The target was a phage head-tail adapter protein from Sphingobium. Its site comprised an alanine-rich helical surface and neighboring strands and loops bearing acidic side chains. The binder was a 115-residue nanobody. All structures and changes in binding described here were computed, and none was measured.

Target sequence: MGMPVADLAAIHAAFADPVVYTGAGLTAAPLTAICSDVPADAFLGAGATARHISFEFRASDLPSAPGKGDIIVHDGVNWSVIDIVRRRDIAAWSLSVEKAL

Starting nanobody sequence: EVQLVESGGGLVQAGESLRLSCAASGSTFGIDVMGWYRQPPGKQREGVAAILSDGTPVYAESVKGRFAISKANAKNTVYLQMNSLRPEDTAVYYCKVRKPTRSYWGQGTQVTVSS

Predicted starting complex, target first:
């Protein structure tokens, strides 16, 4: 589904949080991303995947494709990208993460 | 630091209305977006409604036409009027405010809609 660009921008402005991004040609760049927090799936087992955290970035905010190992700082917590999905229907990247050490 | 106090949750029957309130206190200068998220049972937290710095409301598609967001004039208070409630609206509702450098969350208030 292709939503109008103005609607996508308003939705992002309303729901996205400030983050700091490193990767895709950026170094510690201030961006915004919509954070999702998903409970662990019973199929995947308890504990090891208790929370599934992802960040949705507008594709226009990244100069090139994100990569595994890119760093997202959100609310003082460092996250490392572990999976990447391109969402062309909403002109975005959905990045699954784990805590970085 | 910003502290958020939510109120107005409860148990209602389908078709009824509730009004949620969230008062912000502390370092409230510079808040540019105020809004509401919800976490339904067993599901991820999702955006419900927000009011931008210019007063423009934004709604999730599932609540358009039923929910109305507003804020008080002197405001550090955002409201969510929830009409025509459905069992699917059952969730913990969280207030969130945004400053350019970070966001702040409330503790959440339970809304339960029985059929």
């Amino acid at each position: 589904m292709g939503m109008p660009v103005a609607d996508l921008a308003a939705i992002h402005a309303a729901f996205a949080d400030p983050v700091v991004y490193t990767g895709a040609g950026l170094t510690a760049a201030p961006l915004t991303a919509i954070c999702s927090d998903v409970p662990a799936d019973a199929f995947l087992g308890a504990g090891a995947t208790a929370r599934h955290i992802s960040f949705e970035f507008r594709a226009s905010d990244l100069p090139s494709a994100p990569g595994k190992g890119d760093i997202i700082v959100h609310d003082g917590v460092n996250w490392s990208v572990i999976d990447i999905v391109r969402r062309r229907d909403i002109a975005a990247w959905s990045l699954s993460v784990e805590k970085a050490l | 630091e910003v502290q958020l106090v939510e109120s107005g949750g409860g148990l209602v029957q389908a078709g009824e209305s509730l009004r949620l309130s969230c008062a912000a206190s502390g370092s409230t200068f510079g808040i540019d977006v105020m809004g509401w998220y919800r976490q339904p049972p067993g599901k991820q937290r999702e955006g419900v409604a927000a009011i931008l710095s210019d007063g423009t409301p934004v709604y999730a598609e599932s609540v358009k036409g039923r929910f109305a967001i507003s804020k008080a004039n002197a405001k550090n208070t955002v409201y969510l009027q929830m009409n025509s409630l459905r069992p699917e609206d059952t969730a913990v509702y969280y207030c969130k405010v945004r400053k350019p450098t970070r966001s702040y969350w409330g503790q959440g208030t339970q809304v339960t809609v029985s059929s």

Residues were numbered sequentially along each chain, not by an antibody convention. In the starting model, binder Val33, Ala50, Leu52 and Val58 surrounded target Ala14, while framework residues Tyr37 and Gln44 met target Phe15 and Val38, respectively. The binder's CDR3 loop supplied most of the polar contacts, including salt bridges from Lys96 to target Asp17 and from Arg102 to target Asp75. Each round was compared with the baseline, the best design up to that point.

Round 1 changed binder Thr101, in CDR3, to Ile, and predicted binding was essentially unchanged. Threonine had only grazed target Pro18, whereas isoleucine, in a shifted pose, lay against target Asp75 and made a backbone hydrogen bond to target His74. Binder Tyr37 also reached target Ile11, and binder Arg98 paired with target Asp17. These added contacts brought no net benefit, and the mutation was not kept.

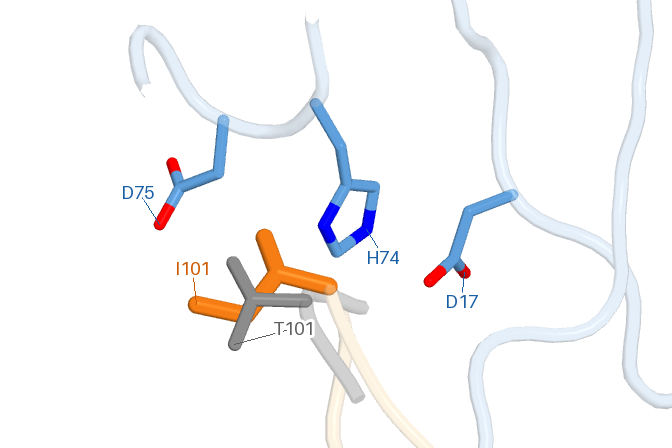
Binder Thr101 to Ile near target Asp17, His74 and Asp75, with the old side chain gray, the new one orange and target residues blue. Throughout, dashed lines are the polar contacts of just the one model drawn; a bond that most other predictions lack is treated as absent in the text.

Round 2 combined binder Tyr59 to Asp in CDR2 with Arg98 to Val and Thr101 to Asp in CDR3, and predicted binding improved. The pose shifted, and position 98 gave up hydrogen bonds to the backbone of target Ala13 and Ala16, retaining only light contact with target Ala16 and Pro18. Position 59 had no steady contact before or after, and position 101 still grazed target Pro18. The contacts did not explain the gain, nor could any one mutation be credited. All three entered the baseline.

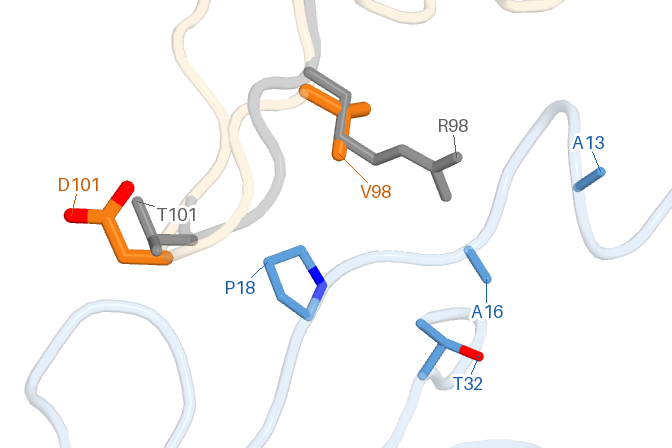
Binder Arg98 to Val and Thr101 to Asp, with target Ala13, Ala16, Pro18 and Thr32.

In round 3, binder Leu52 to Ile, Asp101 to Tyr and Ser103 to Arg were together computed to be strongly unfavorable. Leu52 in CDR2 had rested on target Ala13 and Ala14, and Ser103 in CDR3 had hydrogen-bonded to target Asp17. The variant could not be placed reliably on the target. Added bulk in CDR3 may have contributed, but the three effects could not be separated.

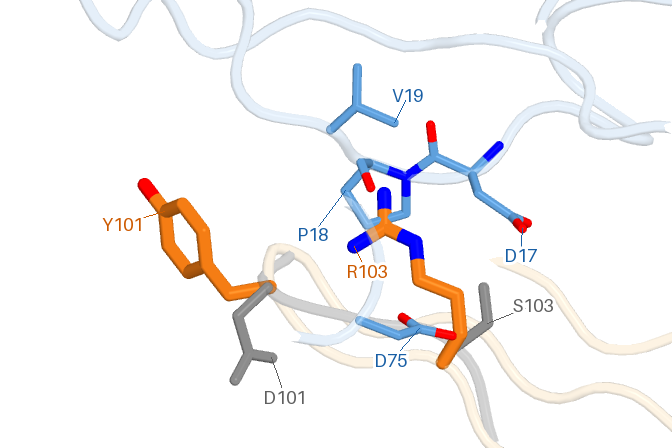
Binder Ser103 to Arg and Asp101 to Tyr, overlaid on the earlier pose beside target Asp17, Pro18, Val19 and Asp75.

Round 4 shortened binder Val98 to Ala, which greatly reduced predicted binding. Valine had only brushed target Ala16 and Pro18, yet no dependable pose emerged without it. Its branched side chain may have filled space or supported CDR3 in a way that a methyl group could not.

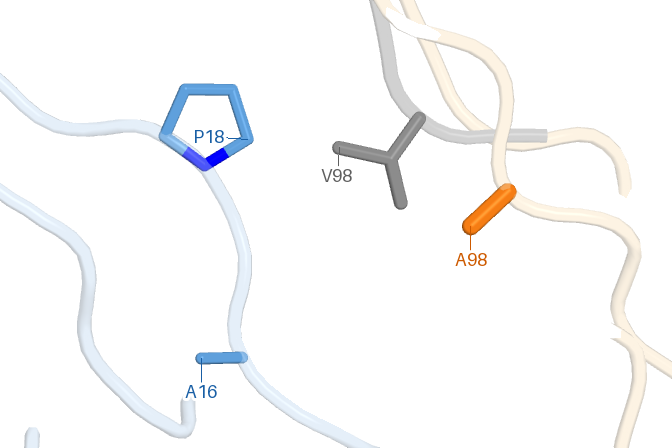
Binder Val98 to Ala, with target Ala16 and Pro18.

Binder Lys96 to Asn, in round 5, was computed to be highly unfavorable. Lysine had formed a salt bridge with target Asp17, and the variant's placement was uncertain. Asparagine is shorter and neutral, so loss of the charge pair was a likely cause.

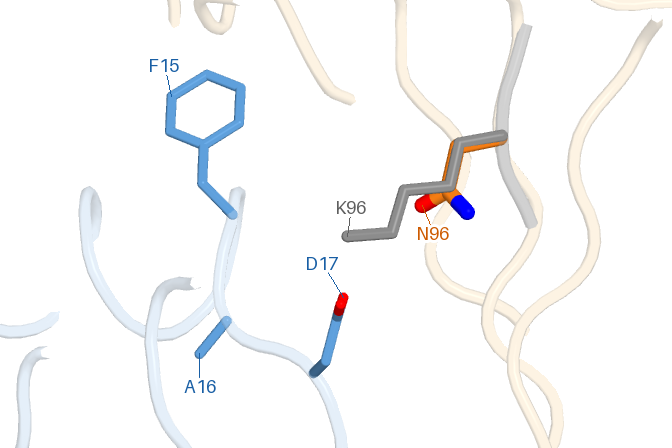
Binder Lys96 to Asn, overlaid on the earlier pose beside target Phe15, Ala16 and Asp17.

Round 6 changed binder Leu52 to Met, and predicted binding fell sharply. Methionine covered the same target residues, Ala13 and Ala14, and binder Val58 gained contact with target Ile11. The contacts did not account for the loss, although a more flexible side chain might fit this surface less firmly.

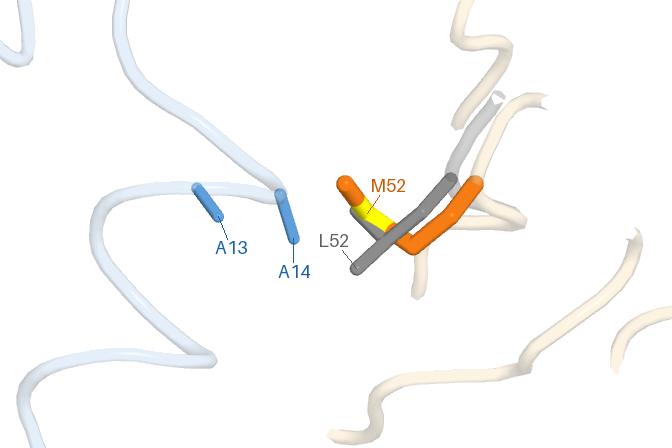
Binder Leu52 to Met, with target Ala13 and Ala14.

With binder Leu52 to Phe in round 7, predicted binding was reduced, though less severely. The ring also lay against target Ala13 and Ala14. Since leucine, methionine and phenylalanine are all hydrophobic and shared these partners, side-chain shape probably distinguished them.

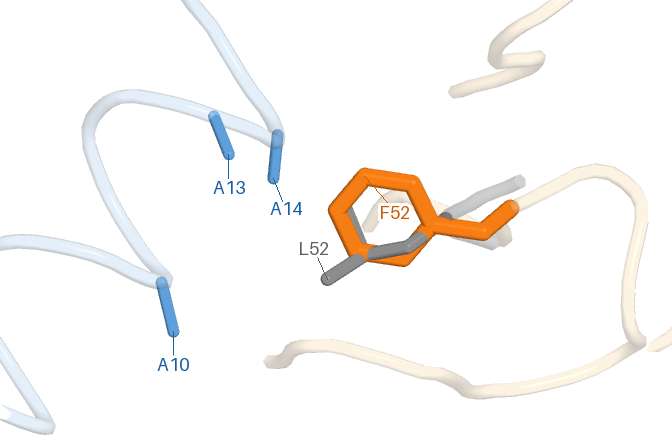
Binder Leu52 to Phe, with target Ala10, Ala13 and Ala14.

Round 8 joined binder Val33 to Arg and Met34 to Ile, both in CDR1, with Leu52 to Phe, and the set was computed to be strongly unfavorable. Arg33 kept valine's contact with target Ala14 and added hydrogen bonds to the backbone of target Ala14 and Ala16. Position 34 made no steady contact either way, and position 52 kept its partners. The loss exceeded that from Phe52 alone, suggesting a further cost in CDR1, perhaps from placing a large charged group against a nonpolar patch.

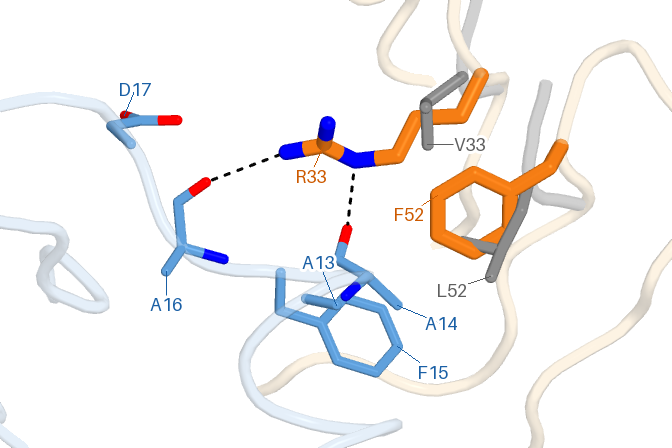
Binder Val33 to Arg and Leu52 to Phe, with target Ala13 through Asp17.

Round 9 changed binder Ser103 to Thr and improved predicted binding. Where serine had hydrogen-bonded to target Asp17, threonine rested against that residue and bonded to target Asp75 through both backbone and side chain. Its extra methyl group plausibly added packing while the hydroxyl remained available. Binder Val33 loosened its contact with target Ala14, and Thr103 was carried forward.

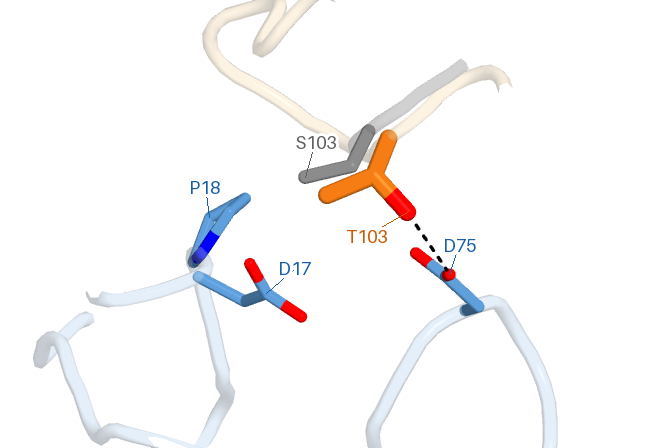
Binder Ser103 to Thr, with target Asp17, Pro18 and Asp75.

In round 10, binder Val33 to Tyr greatly reduced predicted binding. Valine now only skimmed target Ala13 and Ala14, and the tyrosine variant had no reliable pose. Together with the Arg33 combination, this suggested little room for a large residue beside the helix.

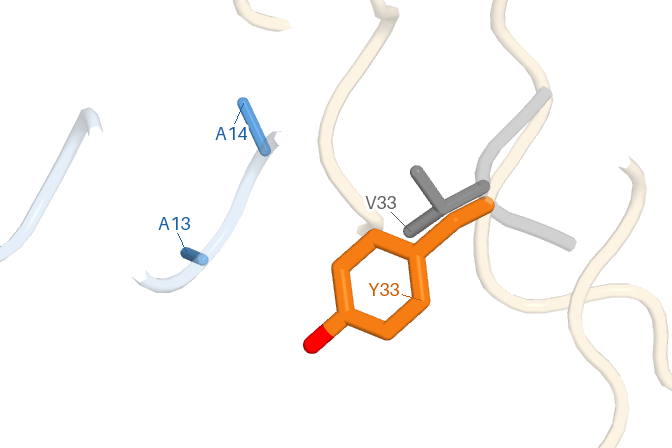
Binder Val33 to Tyr, with target Ala13 and Ala14.

Binder Thr103 to His followed in round 11 and was computed to be very unfavorable. No trustworthy complex was obtained. An imidazole ring probably could not reproduce threonine's compact fit against target Asp17 and its hydrogen bonding to target Asp75.

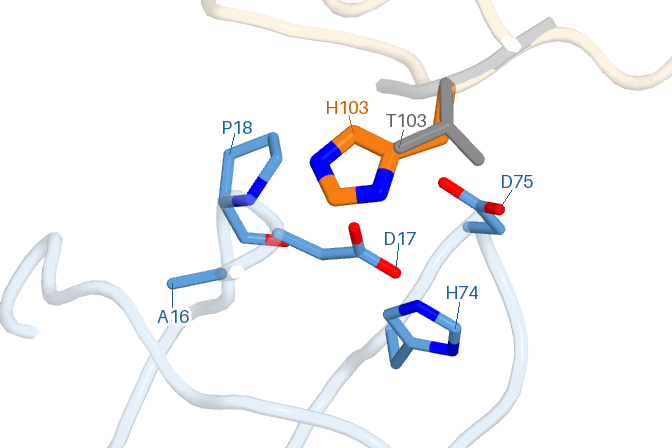
Binder Thr103 to His, overlaid on the earlier pose beside target Asp17, Pro18, His74 and Asp75.

Round 12 introduced binder Val58 to Pro in CDR2, and predicted binding was much reduced. Valine had covered target Ala10 and Ala14, while the variant could not be positioned with confidence. Proline restricts the backbone and lacks an amide hydrogen, so it may have distorted this part of the binding face.

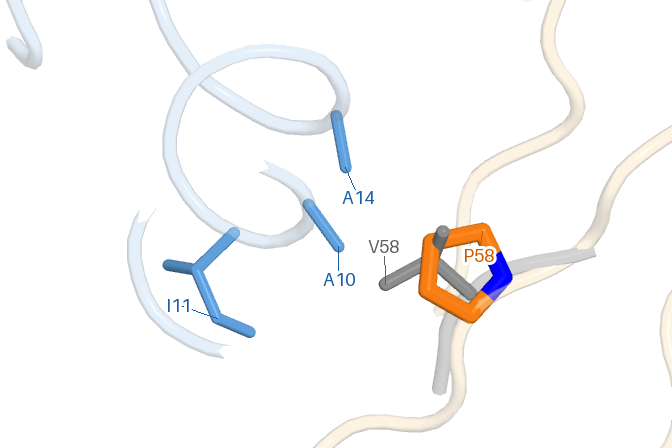
Binder Val58 to Pro, overlaid on the earlier pose beside target Ala10, Ile11 and Ala14.

Changing binder Pro100 to Leu in round 13 left predicted binding about the same. Both residues made only glancing contact with target Pro18, consistent with a peripheral position in CDR3. Binder Arg102 settled against target Asp75, but the mutation was not retained.

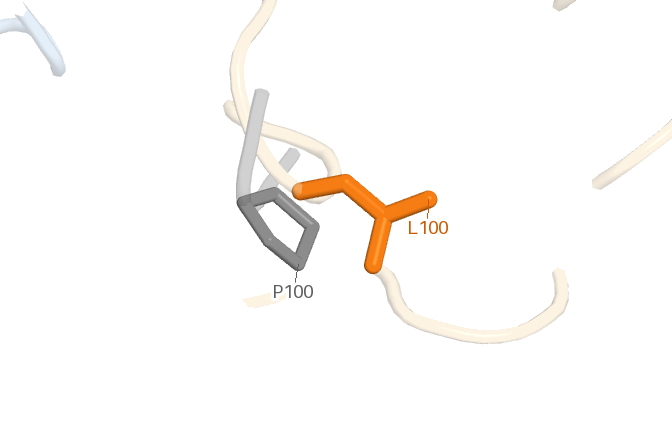
Binder Pro100 to Leu, with no target residue near enough to be drawn.

In round 14, binder Phe29 to Ser in CDR1 was computed to be favorable. Neither residue contacted the target steadily. Binder Arg102 gained packing against target Asp75, but it had done so without benefit in round 13, so the contacts left the gain unexplained. An indirect effect on loop conformation was possible. Ser29 joined the baseline.

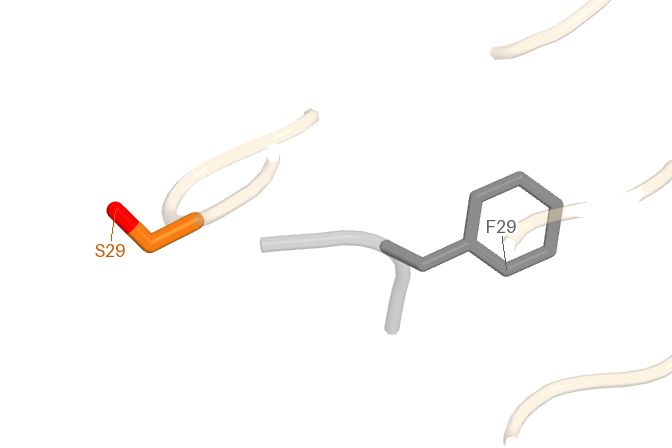
Binder Phe29 to Ser, with no target residue near enough to be drawn.

Round 15 changed binder Pro100 to Asn, and predicted binding dropped steeply. The faint contact with target Pro18 persisted and offered no explanation. Because leucine had been tolerated on the previous baseline, asparagine's polarity or backbone preferences seemed a likelier cause than the loss of proline itself.

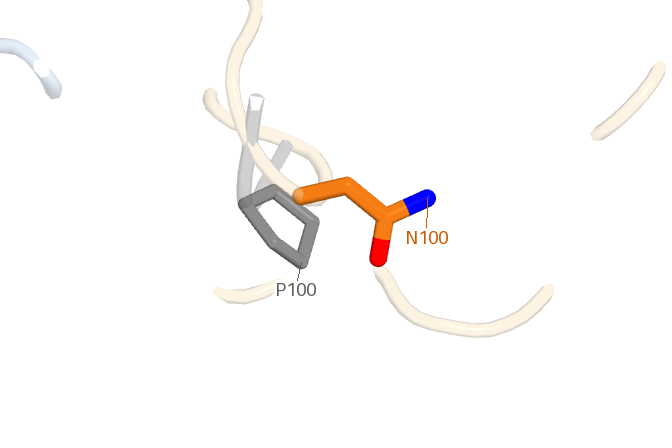
Binder Pro100 to Asn, with no target residue near enough to be drawn.

Binder Arg102 to Lys, in round 16, was computed to be unfavorable. Arginine had lain against target Asp75, whereas lysine scarcely reached it or target Pro18. The positive charge was conserved, which pointed to the reach and broad shape of the guanidinium group.

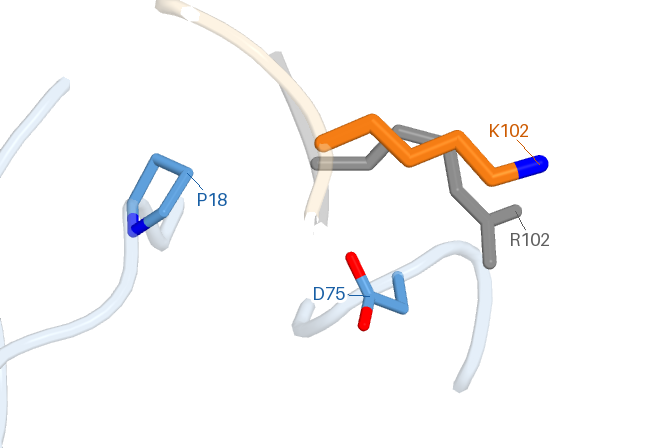
Binder Arg102 to Lys, with target Pro18 and Asp75.

Round 17 enlarged binder Val98 to Phe, and predicted binding was greatly reduced. In this baseline valine sat against target Pro18, and the variant yielded no credible pose. Flexible arginine had been accommodated here at the start, so the rigid bulk of the ring was a more plausible obstacle than size alone.

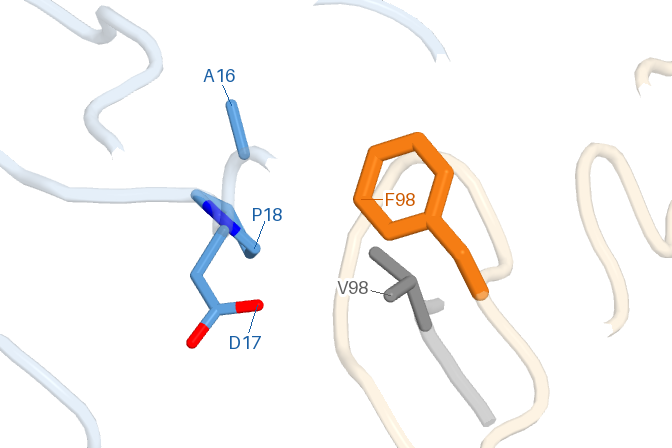
Binder Val98 to Phe, with target Ala16, Asp17 and Pro18.

The best design overall was the baseline set in round 14, carrying Phe29 to Ser, Tyr59 to Asp, Arg98 to Val, Thr101 to Asp and Ser103 to Thr. Its predicted binding was greatly improved over the start, and its interface was modelled with confidence.

Final nanobody sequence: EVQLVESGGGLVQAGESLRLSCAASGSTSGIDVMGWYRQPPGKQREGVAAILSDGTPVDAESVKGRFAISKANAKNTVYLQMNSLRPEDTAVYYCKVVKPDRTYWGQGTQVTVSS

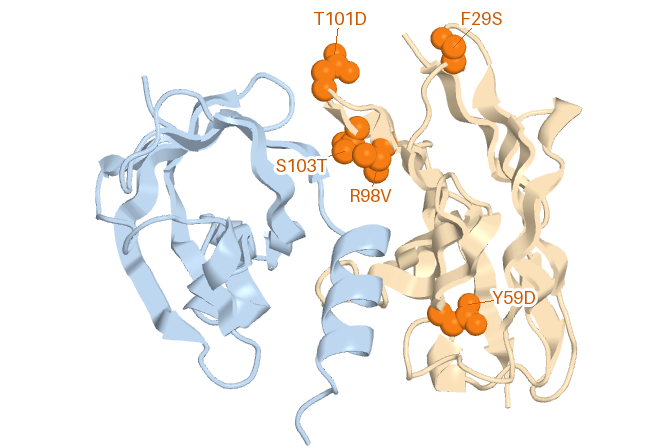
The whole final complex, with the target pale blue, the binder pale orange and the side chains that differ from the start as orange spheres.

Against the target helix, the predictions favored compact aliphatic binder residues: Leu52 over target Ala13 and Ala14, Val58 over target Ala10 and Ala14, and Val33 alongside. Binder Ala50 on target Ala14, Tyr37 on target Phe15 and Gln44 on target Val38 completed this face but were never varied. Toward the acidic side, the predictions favored binder Lys96 for a salt bridge to target Asp17, Val98 against target Pro18, the small hydroxyl-bearing Thr103 between target Asp17 and Asp75, and Arg102 against target Asp75. Away from the interface, they preferred serine to phenylalanine at binder position 29.

The binder changes to avoid, on these predictions, were large residues at 33 or 103, methionine or phenylalanine at 52, proline at 58, loss of the charge at 96, alanine or phenylalanine at 98, asparagine at 100 and lysine at 102. Additional contacts alone were a poor guide to improved predicted binding.